Researcher: The target is the cysteine-rich CPCC domain-containing protein from Actinomycetes.

Its sequence is: MDVGEPSYPCPCCGHLVFGEPPGSFEICDVCFWEDDPIQLRWPDWSGGANRPSLIDAQRAYADLGAIEPRFVRMVRAATLSEPVDAGWRPLDPAVDRFEPWSVRSAPWPEDRTTLYWWRPTYWRRS

The starting minibinder is: DIDKIAFQRYLDKLKKNPEFKKFFKKEFLKELKKALNPEDFLERSKEIYAKFLEEQKKKKKKQ

Predicted complex (target, then binder):
């Protein structure tokens, strides 16, 4: 139970770096991903708070160490207090299901952590 | 889309302002309850920005 400083994962790098559930608009110091809940819910969409989509940002992080080349010198390694979330993995479009962004969607979940595709609590499980 | 890119750059500059960032987060979370989707993000962000500017003008007049 988190009582004062809960940690939430960055969906780009997996590290527990955010102090609020999805929608905080905090910027991850490890990969420079900004916590935009629309880009978490629709991970192939570019044009939110982050210029790349989440999928593209994950690829850039794996290749460069940041979500875009221009941020490579602005990030840092995760600390020991910022472990990768249990079970975290990059989103894989071949196996992970997410809502098509062009279709009018269901209401947002009250618990936005159910948007974390790698957790068993993912809201769109099939 | 040049208009989308230009507005994103403008928002990036505004988010360096802590007062705007706090206001944006608060108003954006209200909009989530209205079933936000990607098509709504740009329009709602413009509306939030306009509301912020209006609120700033009111604060300066009261001072």
């Amino acid at each position: 139970m988190d009582v004062g400083e809960p940690s939430y994962p960055c969906p780009c790098c997996g590290h527990l770096v955010f102090g609020e559930p999805p929608g905080s608009f905090e910027i991850c110091d490890v990969c420079f991903w900004e916590d935009d809940p629309i880009q978490l819910r629709w991970p192939d969409w570019s044009g939110g708070a982050n210029r790349p989509s989440l999928i593209d940002a994950q690829r850039a992080y794996a290749d460069l160490g940041a979500i875009e080349p221009r941020f490579v010198r602005m990030v840092r390694a995760a600390t020991l207090s910022e472990p990768v979330d249990a079970g975290w993995r990059p989103l894989d479009p071949a196996v992970d299901r997410f809502e098509p962004w062009s279709v009018r969607s269901a209401p947002w979940p009250e618990d936005r952590t159910t948007l974390y595709w790698w957790r068993p609590t993912y809201w769109r499980r099939s | 889309d040049i208009d989308k890119i230009a507005f994103q750059r403008y928002l990036d500059k505004l988010k360096k302002n802590p007062e705007f960032k706090k206001f944006f987060k608060k108003e954006f979370l209200k909009e989530l309850k209205k079933a936000l989707n990607p098509e709504d993000f740009l329009e709602r962000s413009k509306e939030i920005y306009a509301k912020f500017l209006e609120e700033q003008k009111k604060k300066k007049k009261k001072q």

All structures and binding outcomes here are computed predictions, not experimental measurements.

Would the L29Y/N37Q/F41K variant hurt the binder's grip on the target?

Modeller: Yes, it is predicted to weaken binding. Originally, binder L29 rests against target G23, binder N37 against target W42, and binder F41 against target I38, W45 and G48. The variant cannot be placed reliably, so its contacts are unknown. A charged lysine may suit that largely hydrophobic patch less than phenylalanine does, but the three mutations cannot be judged separately. The starting design remains the running best.

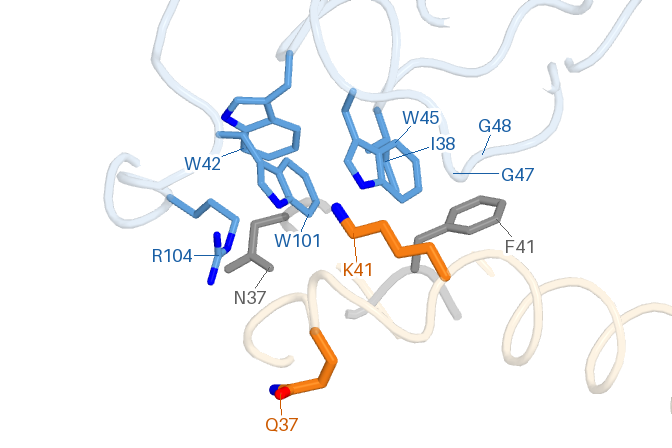
Binder mutations F41K and N37Q, with old side chains in gray, new ones in orange, and target residues including I38, W42 and W45 in blue. In every panel, a dashed line is a polar contact in that particular model; the text counts only contacts that most of the models share.

Researcher: How does P38E fare compared with the running best?

Modeller: It fares worse in the prediction. Binder P38, at the start of helix 3, nestles among target I38, W42, W45 and W101. With glutamate there, no dependable binding arrangement emerges. A carboxylate probably pays a price for shedding water among such nonpolar neighbours.

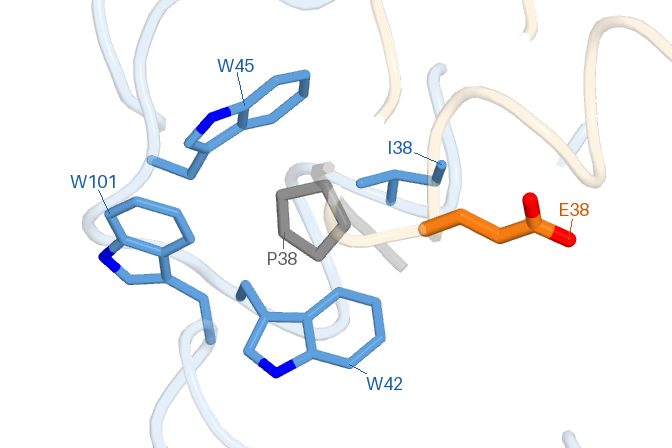
The P38E variant laid onto the earlier design's pose, with target I38, W42, W45 and W101.

Researcher: True or false: the K15R variant binds less tightly than the running best does.

Modeller: False; it is predicted to bind more tightly, and becomes the running best. In binder helix 1, arginine keeps lysine's salt bridge to target E34, and also lies against target F32 and hydrogen-bonds to its backbone. Its broad guanidinium group can serve several partners at once. That may outweigh the nearby positive charge of target R70 and the contacts lost by binder L29, L32 and F41.

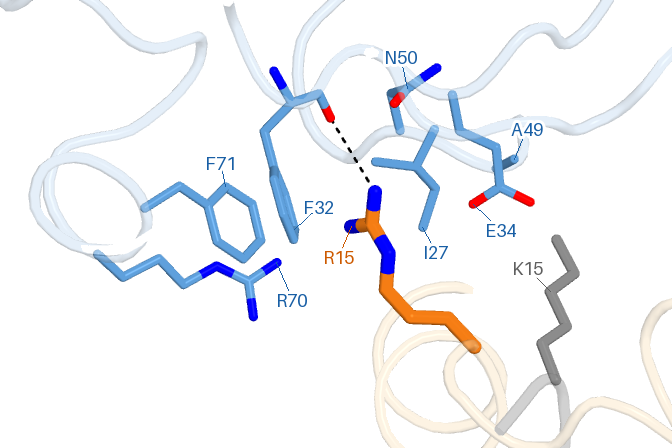
Binder mutation K15R, with target residues including F32, E34 and R70.

Researcher: What does K21R do to the strength of the complex?

Modeller: It strengthens the modelled complex and is carried forward. In binder helix 2, lysine touches target F25, hydrogen-bonds to its backbone and forms a salt bridge with target E34. Arginine keeps only the hydrogen bond and leans on target I27 instead. Elsewhere, binder R15 gains a hydrogen bond to target N50, and binder F41 trades target I38 for G48. With a salt bridge lost, the contacts do not clearly explain the gain.

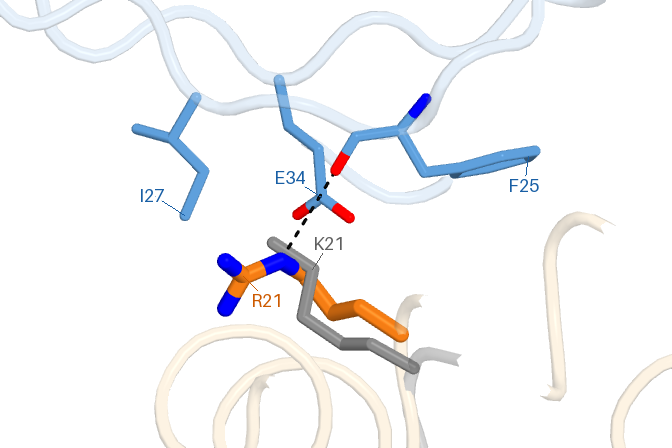
Binder mutation K21R, with target F25, I27 and E34.

Researcher: Weaker or stronger: the binder with P38I?

Modeller: Much weaker, by prediction. Isoleucine still meets target W42, W45 and W101, but loses proline's contact with target I38. The hydrogen bonds from binder R21 to target F25 and from binder L36 to target W108 also disappear. Proline's constrained backbone may position the preceding loop in a way that hydrophobicity alone cannot.

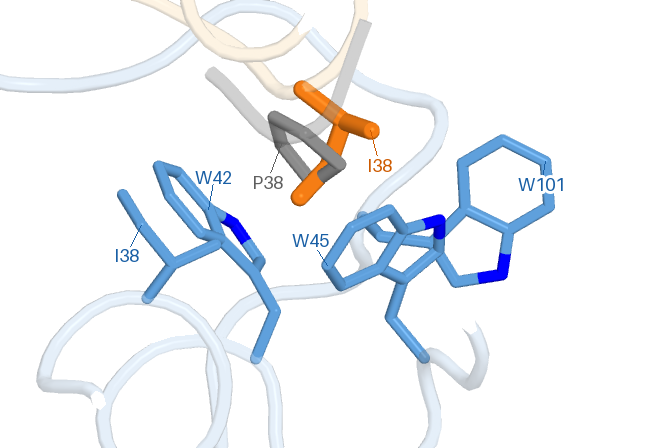
Binder mutation P38I, with target I38, W42, W45 and W101.

Researcher: Would P38M loosen the binder's hold on the target?

Modeller: Yes, predicted binding falls sharply. Proline's fit against target I38 and the tryptophans gives way to an uncertain placement of the binder. Methionine is nonpolar and flexible, so this again suggests that the site favors proline's compact, rigid ring.

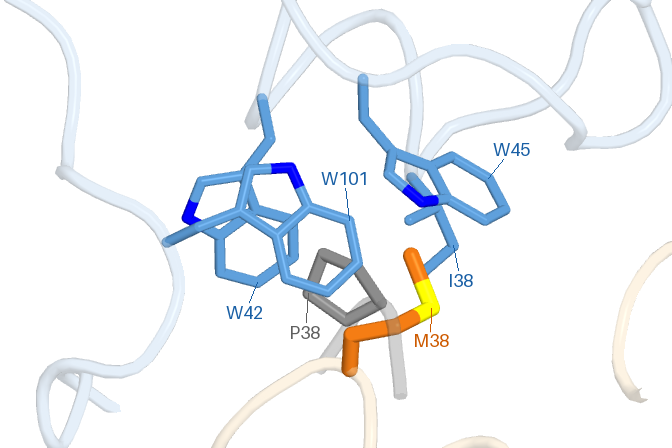
Binder mutation P38M, with target I38, W42, W45 and W101.

Researcher: How does F24V compare with the running best?

Modeller: It is predicted to fare far worse. Binder F24, in helix 2, lies against target F25, whereas the valine variant has no trustworthy docked position. Valine is shorter, lacks an aromatic face and is less suited to helices, any of which could contribute.

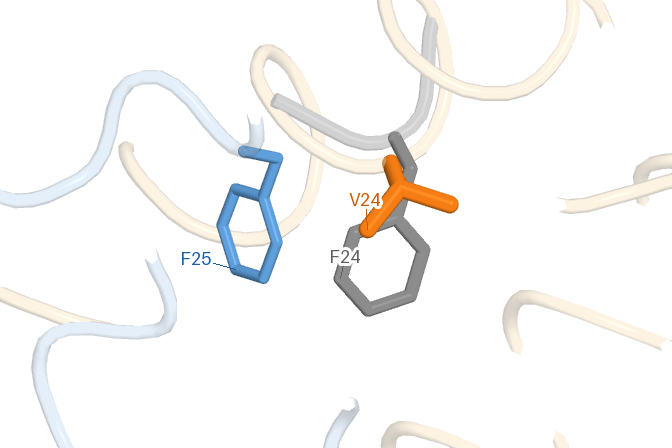
Binder mutation F24V, with target F25.

Researcher: True or false: Q8M makes the binder hold less tightly.

Modeller: True, as modelled. Binder Q8, in helix 1, sits against target G47 and R51, while methionine only grazes target G48. This loop offers backbone groups and a charged side chain, which probably suit a polar amide better than a nonpolar thioether.

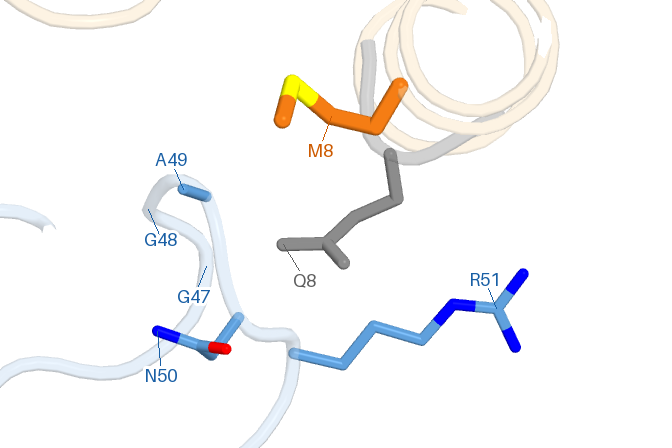
Binder mutation Q8M, with target residues G47 through R51.

Researcher: What effect does F24D have on the strength of the complex?

Modeller: It greatly weakens the predicted complex. The aromatic ring that meets target F25 is replaced by a short, charged side chain, and the binder's placement becomes unreliable. Since nonpolar valine also does badly, losing the large hydrophobic surface is a plausible shared cause.

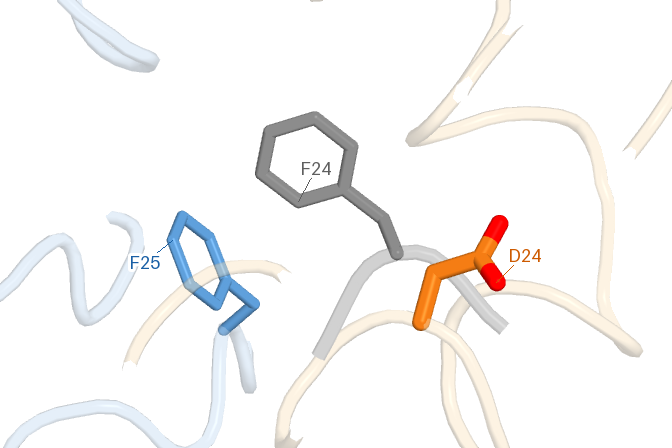
The F24D variant laid onto the earlier design's pose, with target F25.

Researcher: Is the binder weaker or stronger with F24I/L32F/L36R?

Modeller: Weaker, in the prediction. Binder I24 still reaches target F25. Binder F32 stays against target W108 and adds a backbone hydrogen bond to it, but loses target R112. In the binder's loop, R36 swaps leucine's backbone hydrogen bond to target W108 for bonds to S105, and brings its charge near target R104. Binder F41 also leaves target W45 and G48 for I38. Repulsion or rearranged packing could be responsible, but no mutation is isolated.

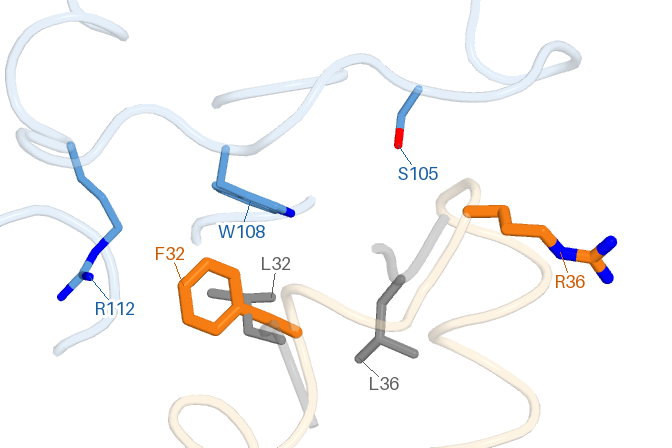
L36R and L32F, with the old binder laid onto the new pose beside target S105, W108 and R112.

Researcher: Would D12E hurt the binder's grip?

Modeller: No, it is expected to improve it, and it joins the running best. Both acids, in binder helix 1, form salt bridges with target R51 and R70. Glutamate's extra methylene may let it reach them with less strain. Binder R9, R15 and R21 gain contacts with target R51, A49 and F25, respectively, although R15 gives up touching target I27 and hydrogen-bonding to F32 and N50.

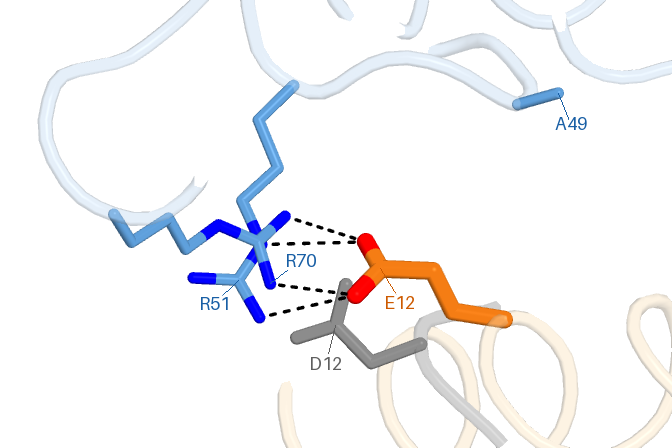
Binder mutation D12E, with target A49, R51 and R70.

Researcher: How does L11M/K25R/L36I fare against the running best?

Modeller: It fares better in the prediction, and all three mutations are kept. Binder position 11 has no persistent target contact with either residue. Binder R25, like lysine, lies along target E20 and S24 and forms a salt bridge with E20. Where binder L36 only brushes target W42 and W108, isoleucine settles against target I38 and W108, with a backbone hydrogen bond to the latter. Binder N37 gains hydrogen bonds to target S105, and binder F41 gains contact with target W45. A better-seated loop may help, but the credit belongs to the combination.

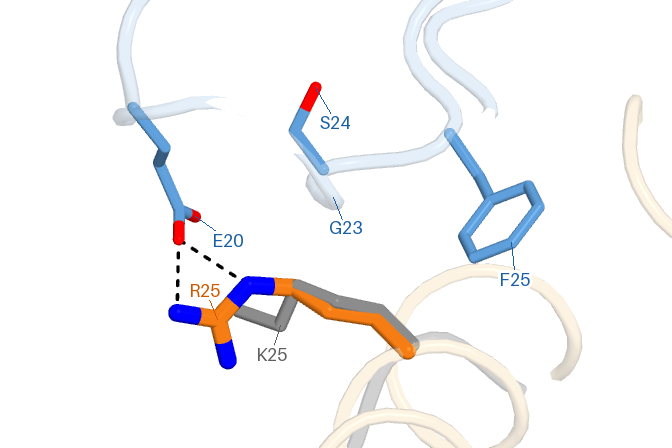
Binder mutation K25R, with target E20, G23, S24 and F25.

Researcher: True or false: the Q8R variant binds less tightly than the running best.

Modeller: True, predicted binding is far weaker. Glutamine's hydrogen bond to the backbone of target G47 is replaced by one to target S46, and the arginine lies against target R51. Binder R9 loses its contact with that residue, and binder R15 loses target A49. As with methionine, losing glutamine's fit to the loop may matter, here perhaps compounded by crowded positive charges.

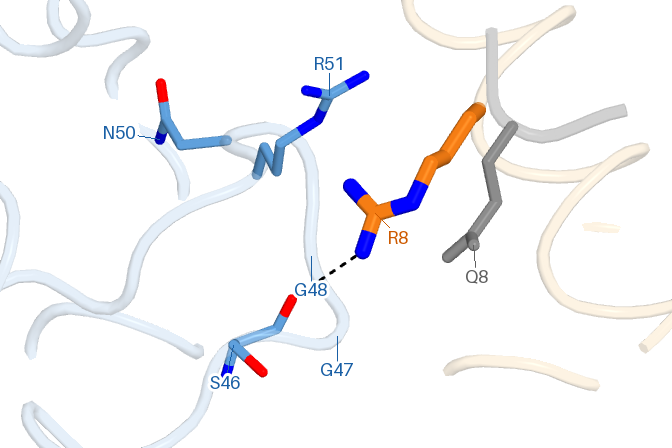
Binder mutation Q8R, with target residues including S46, G47 and R51.

Researcher: What does Q8R/R25K/L42Y do to the complex?

Modeller: It weakens the modelled complex considerably. Binder R8 lacks glutamine's bond to target G47 and sits near the like charge of target R51. Binder K25 retains the salt bridge to target E20, and binder position 42 makes no lasting target contact before or after. The backbone hydrogen bond from binder I36 to target W108 goes too. Q8R is damaging alone, but the others' shares cannot be read from this variant.

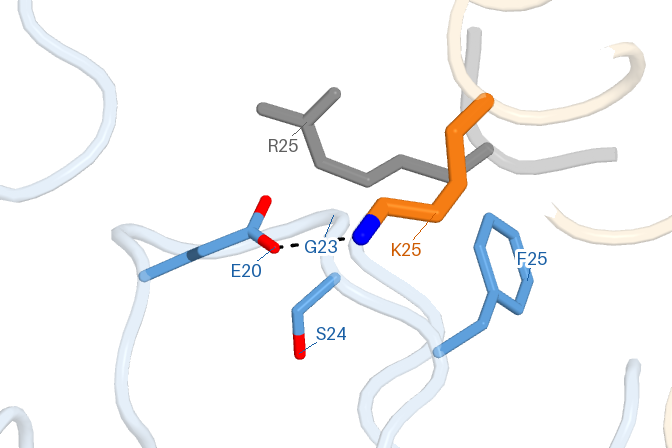
Binder mutation R25K, with target E20, G23, S24 and F25.

Researcher: Weaker or stronger: the binder with F28L?

Modeller: Far weaker, as computed. Binder F28, in helix 2, spans target F25, P37 and I38, while leucine reaches only F25. Binder I36 also loses its hold on target W108, and binder N37 its bond to the backbone of target S105. The larger ring seems to fill this hydrophobic patch and help seat the neighbouring loop.

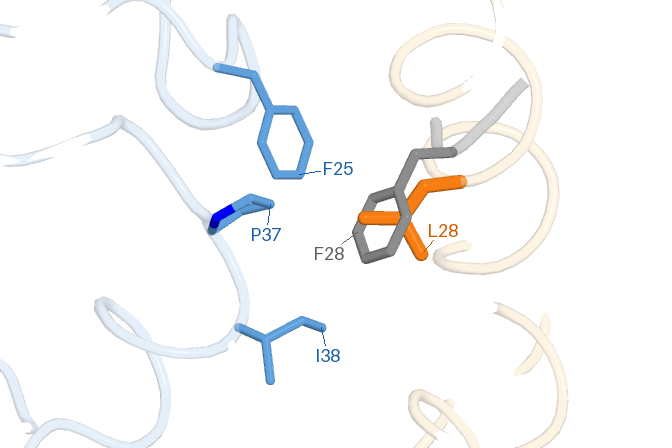
Binder mutation F28L, with target F25, P37 and I38.

Researcher: Would R25K/A35I/N37T hurt binding?

Modeller: Yes, it is predicted to weaken it greatly. Binder K25 keeps the contacts with target E20 and S24. Binder I35 gains contact with target I38 and a backbone hydrogen bond to W108, where alanine only skims the surface, but binder I36 loses its own bond to W108. Binder T37 lacks asparagine's hydrogen bonds to target S105 and merely brushes W42, W101 and V103. The new loop contacts may be a poor trade, though the effects are not separated.

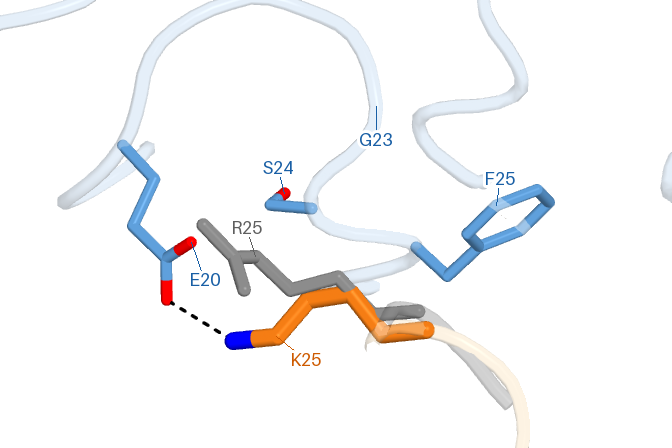
The binder's R25K mutation beside target E20, G23, S24 and F25.

Researcher: Briefly, how does R15K compare with the running best?

Modeller: It fares far worse in the prediction. Lysine preserves the salt bridge to target E34 but loses arginine's contact with target A49. Binder Q8, R21 and N37 also lose hydrogen bonds to the target backbone. Together with K15R, this suggests that arginine's shape and reach matter beyond its charge.

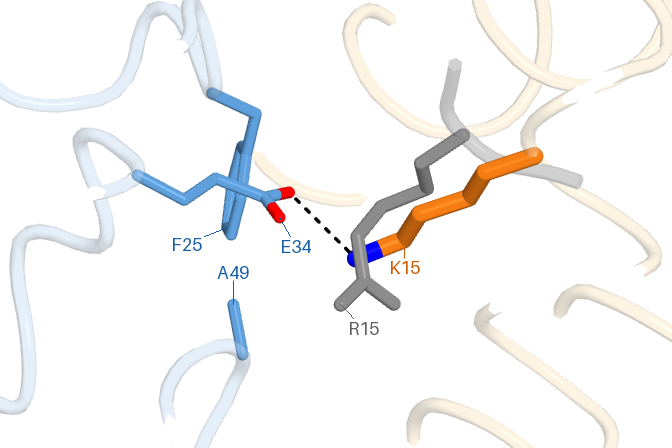
Binder mutation R15K, with target F25, E34 and A49.

Researcher: True or false: R25K alone makes binding less tight.

Modeller: True, and the predicted loss is large. Lysine still pairs with target E20 and touches S24, but lies against target G23 instead of along E20. Farther away, binder Q8 and R21 lose their bonds to the backbone of target G47 and S24. The local contacts hardly explain so large a drop. Still, this isolates arginine as valuable here, and suggests that R25K contributes to the losses in both combinations containing it.

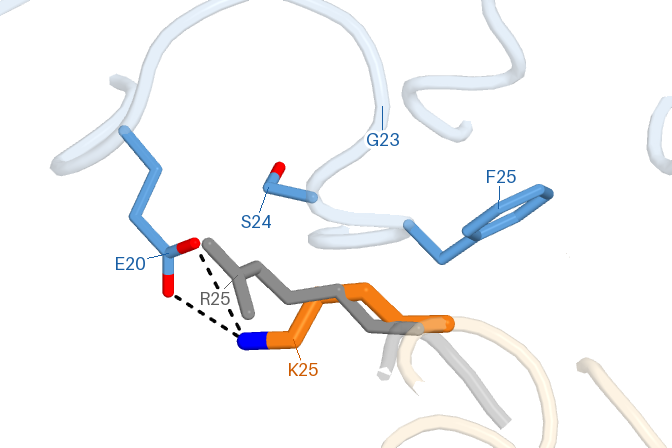
R25K on the binder, shown with target E20, G23, S24 and F25.

Researcher: What does P38I do to the strength of the complex on the present running best?

Modeller: It again weakens predicted binding greatly. This time isoleucine touches all of proline's partners, target I38, W42, W45 and W101, but the binder shifts position. In helix 1, binder Q8 loses its bond to target G47 and binder R9 leaves target R51, while other contacts form nearby. Keeping the same local neighbours apparently does not preserve the overall fit.

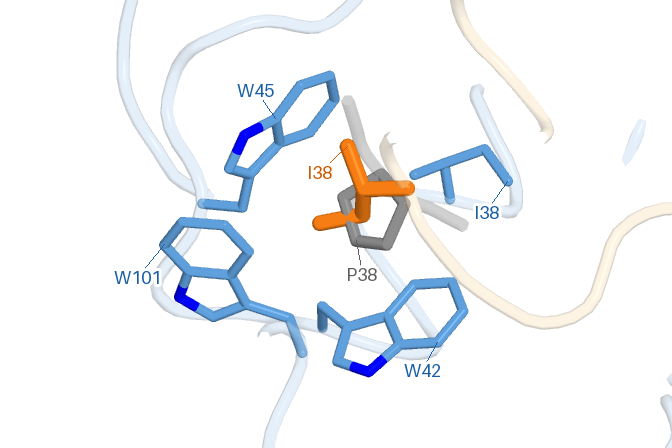
The binder's P38I mutation beside target I38, W42, W45 and W101.

Researcher: Which design is best overall?

Modeller: The one carrying L11M/D12E/K15R/K21R/K25R/L36I. It is predicted to bind far better than the starting design, and its interface is modelled with confidence.

Its sequence is: DIDKIAFQRYMEKLRKNPEFRKFFRKEFLKELKKAINPEDFLERSKEIYAKFLEEQKKKKKKQ

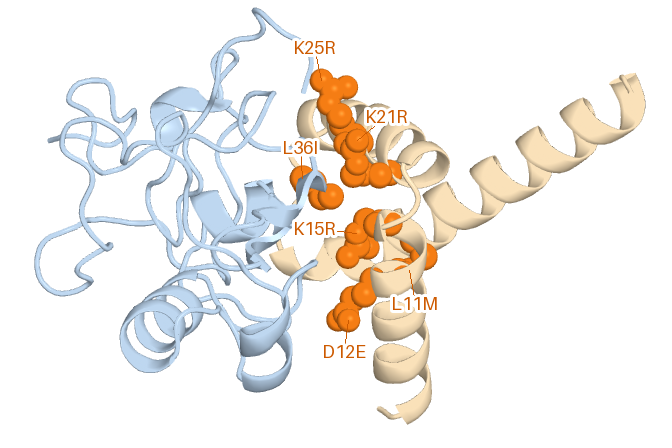
The whole final complex, with the target in pale blue, the binder in pale orange and side chains that differ from the start as orange spheres.

Researcher: What does this target want from a binder?

Modeller: The predictions favor a hydrophobic centre with aromatic side chains: binder F24 against target F25, and binder F28 across target F25, P37 and I38. They favor proline at binder position 38, among target W42, W45 and W101. Binder F41 extends that surface, while binder I36 and N37 hold the loop against target W108 and S105, though those three positions are only varied in combinations.

Around the centre, the predictions favor glutamine at binder position 8 for the backbone of target G47, and glutamate at 12 for target R51 and R70. Arginine is preferred to lysine at binder positions 15, 21 and 25, facing target E34, the S24 to E26 stretch and E20, respectively.

They argue against shrinking binder F24 or F28, replacing P38 even with a hydrophobic residue, putting methionine or arginine at position 8, and treating side chains of the same charge as interchangeable.